# Editing a minibinder against a Pseudomonas YHS domain protein

The surface the binder covers takes in a helix near the target's C-terminus, the tail beyond it, and a neighboring stretch where another helix runs into a loop. The target is a YHS domain-containing protein from Pseudomonas, and the binder is a 68-residue, two-helix minibinder. All structures and binding outcomes here are computed, not measured.

Target: MSRTHTLLRTAQVLLVGAFLFCSQVQAATPAIGGYSPVSYFTKNKAELGSEKFQAEYKDQTYYLTSPEQVALFNGNPAHYVPHYGAFCAFSLTEGKKMAIDPTNFKVVGSMLLLFHKSAELDGRSKWNQSGDQQALLKKADAGFKLLEF

Starting binder: SEKEIIMRMIRQNMARGPRKEAQIERDYERHARELGEEEGERLYQRDMAEAERQYPETMRELLELLAA

Predicted starting complex, target first:
Amino acid sequence: MSRTHTLLRTAQVLLVGAFLFCSQVQAATPAIGGYSPVSYFTKNKAELGSEKFQAEYKDQTYYLTSPEQVALFNGNPAHYVPHYGAFCAFSLTEGKKMAIDPTNFKVVGSMLLLFHKSAELDGRSKWNQSGDQQALLKKADAGFKLLEF
Amino acid sequence: SEKEIIMRMIRQNMARGPRKEAQIERDYERHARELGEEEGERLYQRDMAEAERQYPETMRELLELLAA
């Protein structure tokens, strides 16, 4: 009731939108920098995929290394995608978002974790120094939910 | 310290409710304008229901971490 009355006040910003109706959609940037989400599990290594072997899941494009990996990914994409998306699992334990380095990873059970890496912080090293992985996972889960929008 | 980090996350969770509600209200204005009031209301209810589910769950998890 009151919501509809309150919501009518709009500033009229006309303008300009017609000016740049650019229909050029750039080629989609692949998730996780073009690294295969499958190779972490099958080869225990970070491996660049190829644009020749693509799959899509939840509006993200993933590059794979072969048709075989595309089949594996499409059979269970939720298994292969990073557990915390493109965010450093360690920084999530502190309620912070930091970009990942796709080469800085850890497979924990069935979960792929990715970490930040810079001269200032190696998230995987900090994660491994804790000594209590279950506590870190609980904190990272809470941080991920906290920052999800 | 670990407790200080958890307390900061609790404060972040307390602060995000109003910000999320404001975002959902802005999204409603846009959706109602672009898609019609009926679809805008449906999306508004979906977004509010998700927020109302997530906030208490996250708070409970953080309080458990603080108590451990």
């Amino acid at each position: 009731m009151s919501r509809t009355h309150t919501l009518l006040r709009t500033a009229q910003v006309l303008l300009v939108g017609a000016f740049l109706f650019c229909s050029q959609v750039q080629a989609a940037t692949p998730a996780i920098g073009g690294y295969s989400p499958v190779s972490y599990f099958t080869k225990n290594k970070a491996e660049l995929g190829s644009e020749k072997f693509q799959a899509e899941y939840k509006d993200q494009t993933y590059y794979l290394t072969s048709p075989e990996q595309v089949a594996l990914f499409n059979g269970n994409p939720a298994h292969y995608v990073p557990h915390y998306g493109a965010f450093c699992a360690f920084s999530l334990t502190e309620g912070k978002k930091m970009a990942i380095d796709p080469t800085n990873f850890k497979v924990v059970g069935s979960m792929l974790l990715l970490f930040h890496k810079s001269a200032e912080l190696d998230g995987r090293s900090k994660w491994n120094q804790s000594g209590d992985q279950q506590a870190l996972l609980k904190k990272a889960d809470a941080g991920f939910k906290l920052l999800e929008f | 310290s670990e407790k200080e980090i958890i307390m900061r996350m609790i404060r972040q969770n307390m602060a995000r409710g109003p910000r999320k509600e404001a975002q959902i209200e802005r999204d409603y204005e846009r959706h109602a304008r672009e898609l019609g009031e009926e679809e805008g209301e449906r999306l508004y209810q979906r977004d509010m229901a998700e927020a109302e589910r997530q906030y208490p769950e996250t708070m409970r998890e953080l309080l458990e971490l603080l108590a451990a």

Edits are always to the binder. Each variant is built on and compared with the incumbent, the best design so far.

## T58I

Q: Assume T58I is introduced. Is binding predicted to drop?

A: No, it is predicted to stay level. In helix 2, threonine rests on target L146, whereas isoleucine rests on target K145. Binder Q54 gains contact with target F149, but binder R16 and E57 lose their polar links to K145, perhaps an even trade. The starting design remains the incumbent.

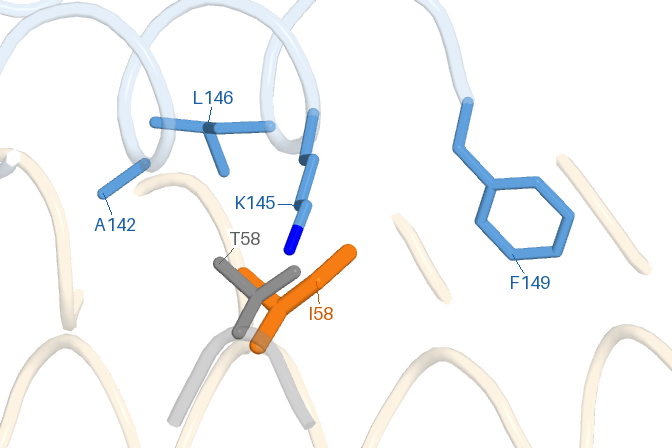
T58I near target K145 and L146, with the old side chain gray, the new one orange and target residues blue. These views use one predicted model apiece and draw its polar contacts as dashes; the text goes by what most predictions agree on, which may be fewer bonds.

## Y28F/T58I/E61M

Q: If Y28F/T58I/E61M is adopted, is it worth keeping?

A: Yes, predicted binding improves, and all three edits carry forward. Position 61 trades a salt bridge with target K145 for methionine packing against D141, A142 and K145. I58 now reaches target K145, L146 and F149, while position 28 has no lasting target contact before or after. Broader nonpolar packing plausibly outweighs the lost polar links, though no single edit can take the credit.

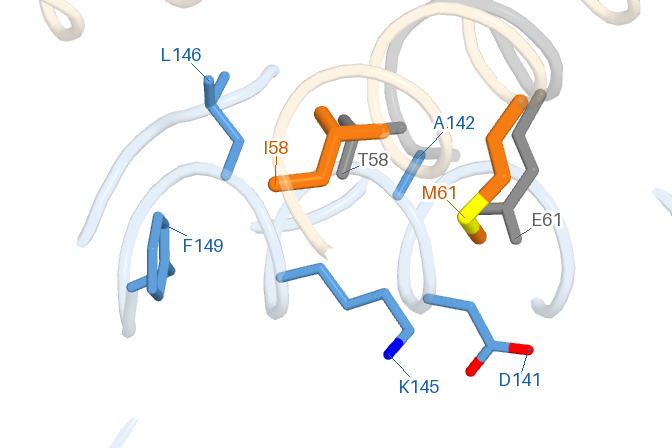
E61M and T58I beside target D141, A142, K145, L146 and F149.

## M9V

Q: Is M9V positive, negative or null for predicted affinity?

A: Strongly negative, most likely, so the incumbent stands. From helix 1, M9 spans both parts of the site, touching target E94, G95, A142 and L146. Valine yields no reliable model of the complex, perhaps because a short, branched side chain cannot match methionine's flexible reach.

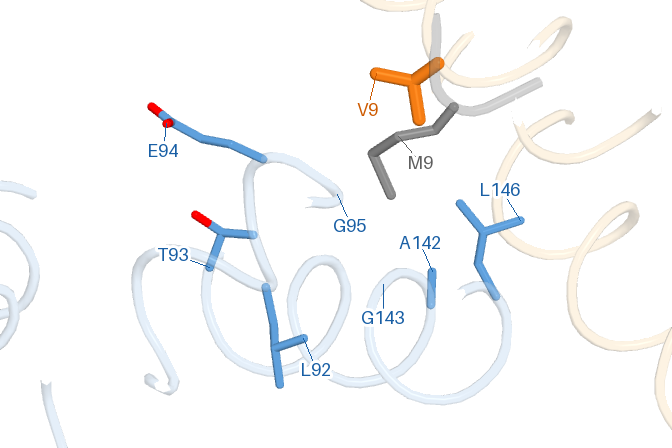
M9V laid onto the incumbent's pose, among target E94, G95, A142 and L146.

## R8Y/M9F/A51Y

Q: Would R8Y/M9F/A51Y make the binder better?

A: Probably not; predicted binding is far worse, with no dependable placement. Aromatic rings replace R8, which hydrogen-bonds to the target's E94 backbone, the bridging M9, and A51, which touches target F149. Crowding is possible, but the three effects cannot be separated. The incumbent stays.

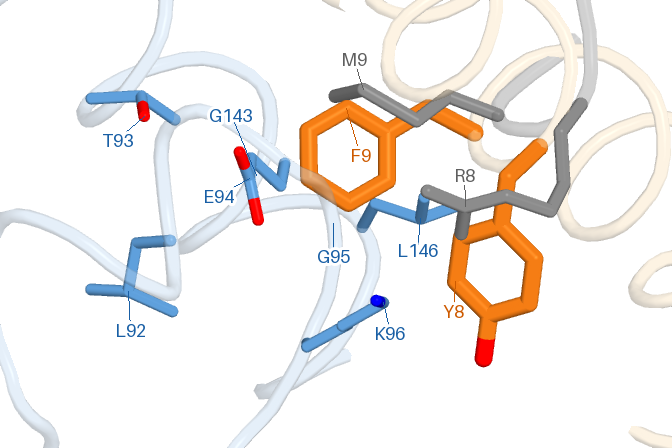
M9F and R8Y laid onto the incumbent's pose, near target E94, G95, K96 and L146.

## P56A

Q: Which word fits the P56A variant's predicted binding: stronger or weaker?

A: Stronger, by a large margin, making it the incumbent. Neither residue at 56 holds a target contact. Binder R16 gains a hydrogen bond to the target's L147 backbone, and binder A51 eases off target F149, but these shifts hardly explain the gain. Removing proline may steady helix 2, which carries I58 and M61.

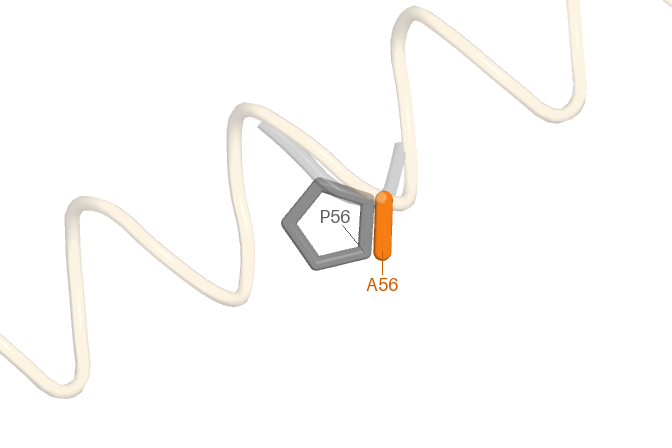
P56A, with no target residue close enough to draw.

## R8E/R16E/L65H

Q: Is predicted binding enhanced by the R8E/R16E/L65H variant?

A: No, it is sharply diminished, and the complex cannot be modelled reliably. In the incumbent, which stays, R16 hydrogen-bonds to the target's L146 and L147 backbone, and L65 lies against target K138 and K139. Glutamate cannot donate those bonds, and histidine is more polar than leucine. Either could matter, as could the charge reversal at 8.

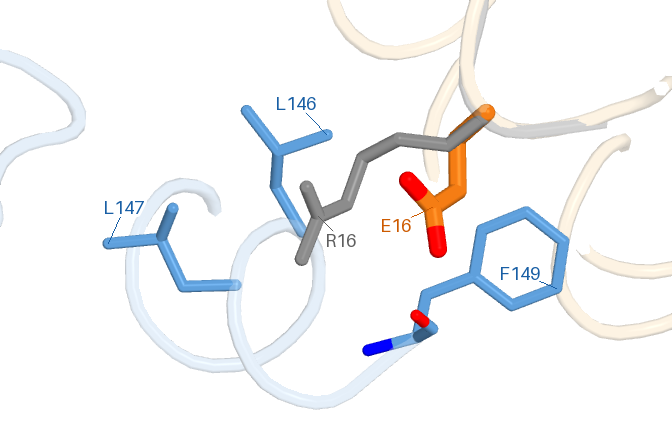
R16E laid onto the incumbent's pose, by target L146, L147 and F149.

## I5D/M61W/L65Q

Q: Assume I5D/M61W/L65Q is introduced. Is binding predicted to drop?

A: Yes, steeply, leaving no trustworthy pose and the same incumbent. Aspartate would put a negative charge where I5 packs against target E94. Tryptophan may be too bulky for M61's place on the target helix, and glutamine gives up L65's nonpolar character. Any of these may contribute.

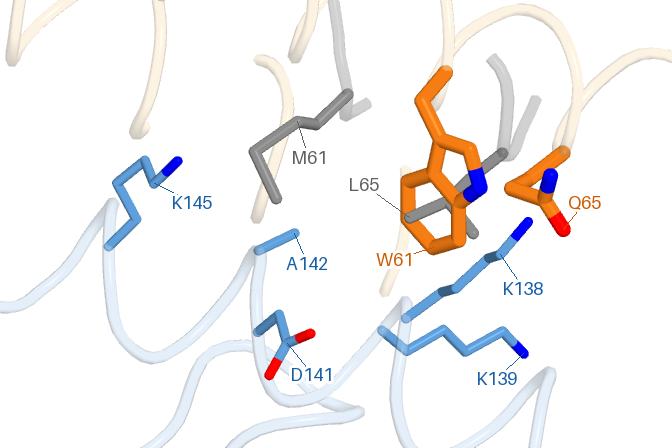
M61W and L65Q near target K138, K139, D141, A142 and K145.

## Y55F

Q: If Y55F is adopted, is it worth keeping?

A: Not especially; predicted binding barely changes, so Y55 stays. Both rings in helix 2 lie against target F149, suggesting that the hydroxyl adds little.

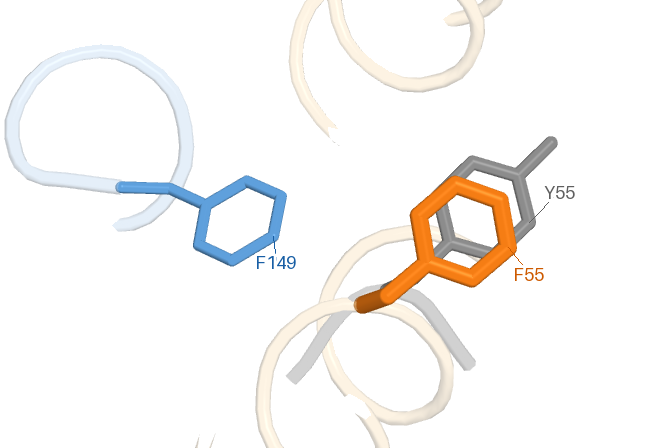
Y55F beside target F149.

## E2R

Q: Is E2R positive, negative or null for predicted affinity?

A: Negative, most likely, so E2 stays. At the start of helix 1, glutamate packs against target K139 and forms a salt bridge with it. Arginine keeps no steady contact, as expected of a positive charge facing a lysine.

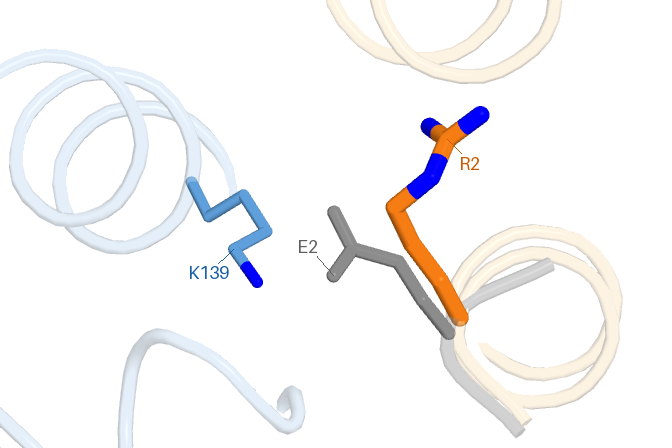
E2R beside target K139.

## N13L

Q: Would N13L make the binder better?

A: Probably, yes; predicted binding improves, and this becomes the incumbent. Asparagine in helix 1 touches target L146, while leucine touches both L146 and F149. A nonpolar side chain seems to suit this greasy pair, even though binder R16 loses its hydrogen bond to the L146 backbone.

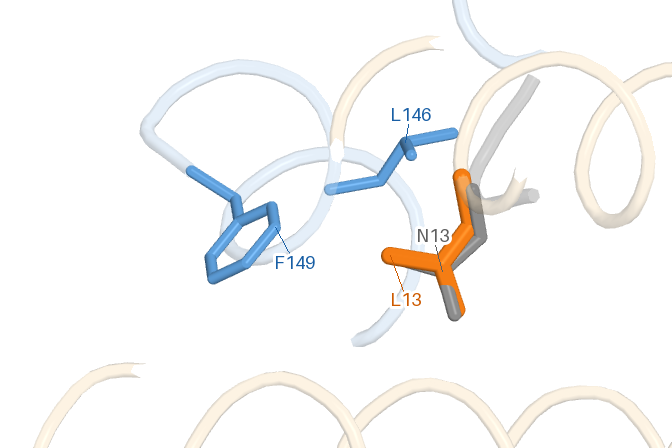
N13L beside target L146 and F149.

## L13E

Q: Which word fits the L13E variant's predicted binding: stronger or weaker?

A: Much weaker, with no convincing bound pose, so L13 stays. Burying a charge against target L146 and F149 is probably costly. That fits the order at this position: nonpolar leucine, then neutral asparagine, then glutamate.

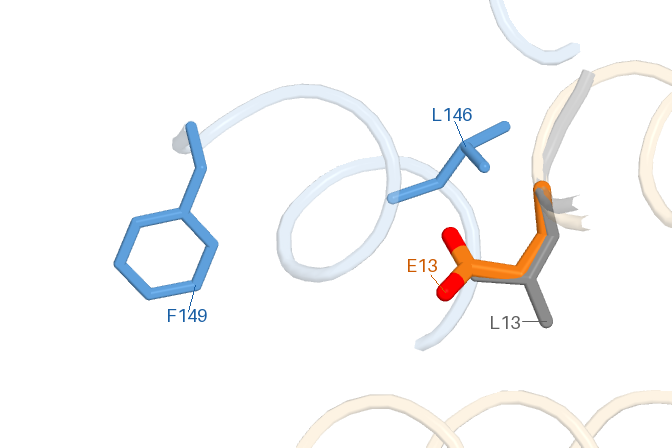
L13E beside target L146 and F149.

## E57D

Q: Is predicted binding enhanced by the E57D variant?

A: No, it is essentially unaltered, and E57 stays. In this incumbent, E57 again forms a salt bridge with target K145 and also packs against it. The shorter aspartate keeps only the salt bridge, so the extra packing appears dispensable.

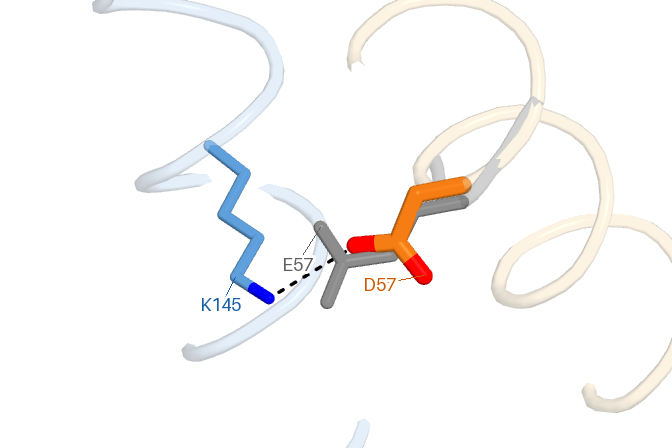
E57D beside target K145.

## M9L/E57P/L65Y

Q: Assume M9L/E57P/L65Y is introduced. Is binding predicted to drop?

A: Yes, heavily, and the binder's placement becomes uncertain. Leucine branches where M9 does not, proline removes the charge facing target K145 and may distort helix 2, and tyrosine adds bulk beside target K138 and K139. The cause is not isolated, and the incumbent holds.

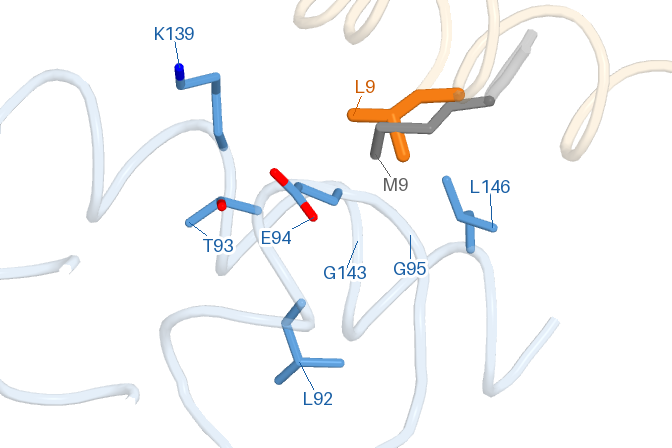
M9L among target E94, G95 and L146.

## G17A/Y55F/L63M

Q: If G17A/Y55F/L63M is adopted, is it worth keeping?

A: Not especially; predicted binding hardly moves, and none of the edits is kept. Position 17 still only grazes target F149, the ring at 55 still rests on it, and position 63 still lacks a lasting target contact.

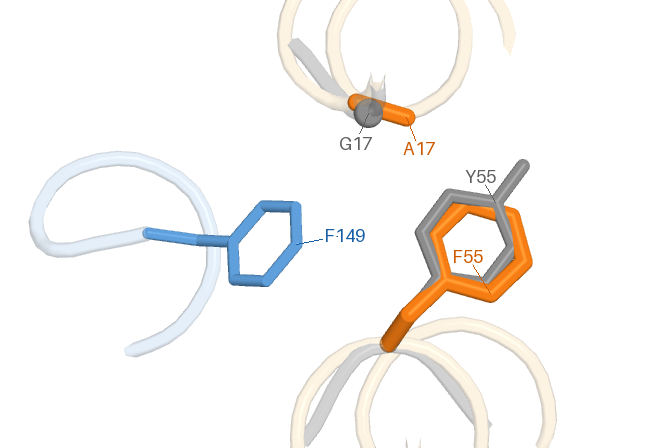
Y55F and G17A near target F149.

## M9E/R16P/A51I

Q: Is M9E/R16P/A51I positive, negative or null for predicted affinity?

A: Strongly negative, most likely, with no credible pose, so the incumbent remains. Glutamate brings charge into M9's largely nonpolar site, near target E94. Proline may bend helix 1 and removes R16, which now packs on target L147 and F149 and hydrogen-bonds to the F149 backbone. Isoleucine enlarges a residue that only brushes F149. Their separate costs are unknown.

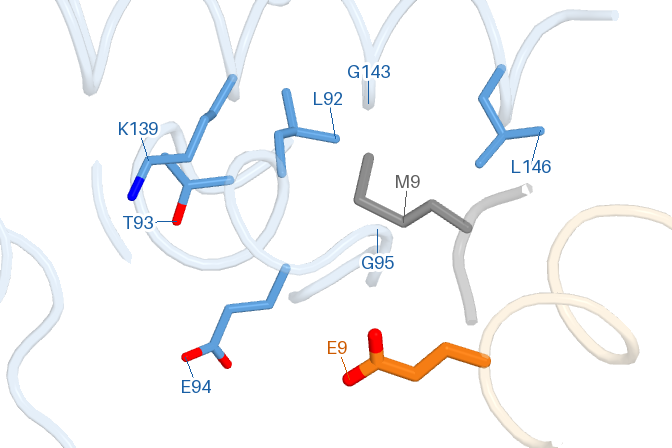
M9E laid onto the incumbent's pose, among target E94, G95 and L146.

## R8E

Q: Would R8E make the binder better?

A: Probably not; predicted binding looks unchanged, and R8 stays. Glutamate loses the hydrogen bond to the target's E94 backbone but also removes a positive charge near target K96, and the two may cancel. This points toward R16E or L65H in the R8E/R16E/L65H decline, although the incumbent has since changed.

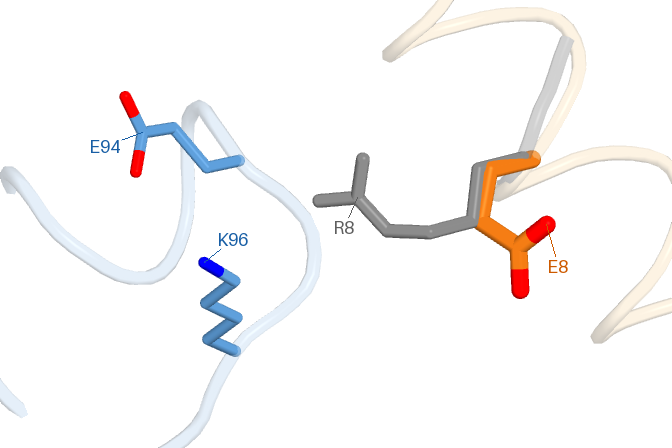
R8E near target E94 and K96.

## K20E/I58Y/L65V

Q: Which word fits the K20E/I58Y/L65V variant's predicted binding: stronger or weaker?

A: Far weaker, without a reliable pose, so the incumbent is retained. Glutamate replaces a lysine lying against target F149, tyrosine may overfill I58's space among target K145, L146 and F149, and valine shortens the reach toward target K138 and K139. No one edit can be blamed.

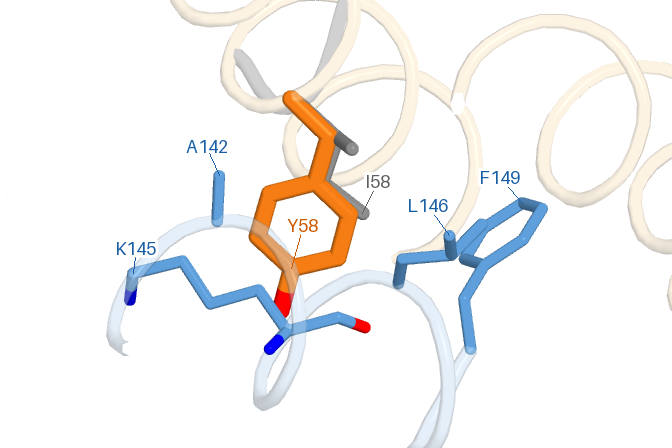
I58Y laid onto the incumbent's pose, near target K145, L146 and F149.

## What this target wants

The best design carries N13L/Y28F/P56A/T58I/E61M. It is predicted to bind far better than the start, with a confidently modelled interface.

Final binder: SEKEIIMRMIRQLMARGPRKEAQIERDFERHARELGEEEGERLYQRDMAEAERQYAEIMRMLLELLAA

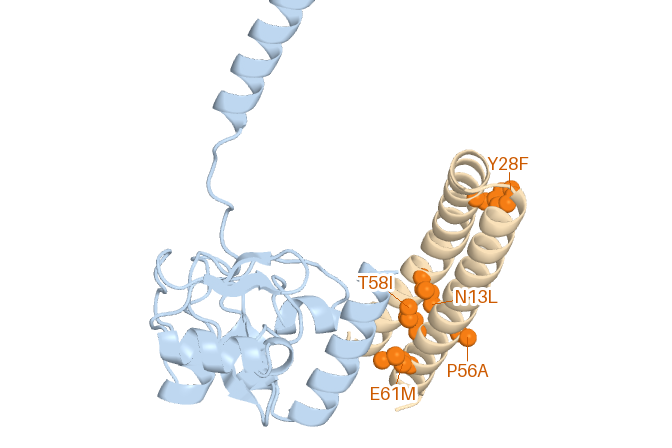
The final complex, with the target pale blue, the binder pale orange and the changed side chains as orange spheres.

The predictions favor nonpolar cover for target A142, L146 and F149. On the binder, that means flexible methionine at 9, leucine at 13 and an aromatic ring at 55, with I58 and M61 supported as part of a joint edit. They also favor an acid at 2 facing target K139, and alanine over proline at 56. Either acid serves at 57, and position 8 tolerates a charge reversal.

Binder I5, R16, K20 and L65 are sensible to keep, though they change only in combinations, and Q12, which hydrogen-bonds to the target's G95 backbone, is untested. The predictions argue most clearly against valine at 9, glutamate at 13 and arginine at 2, and less directly against adding helix-breaking prolines or bulky rings at closely packed positions.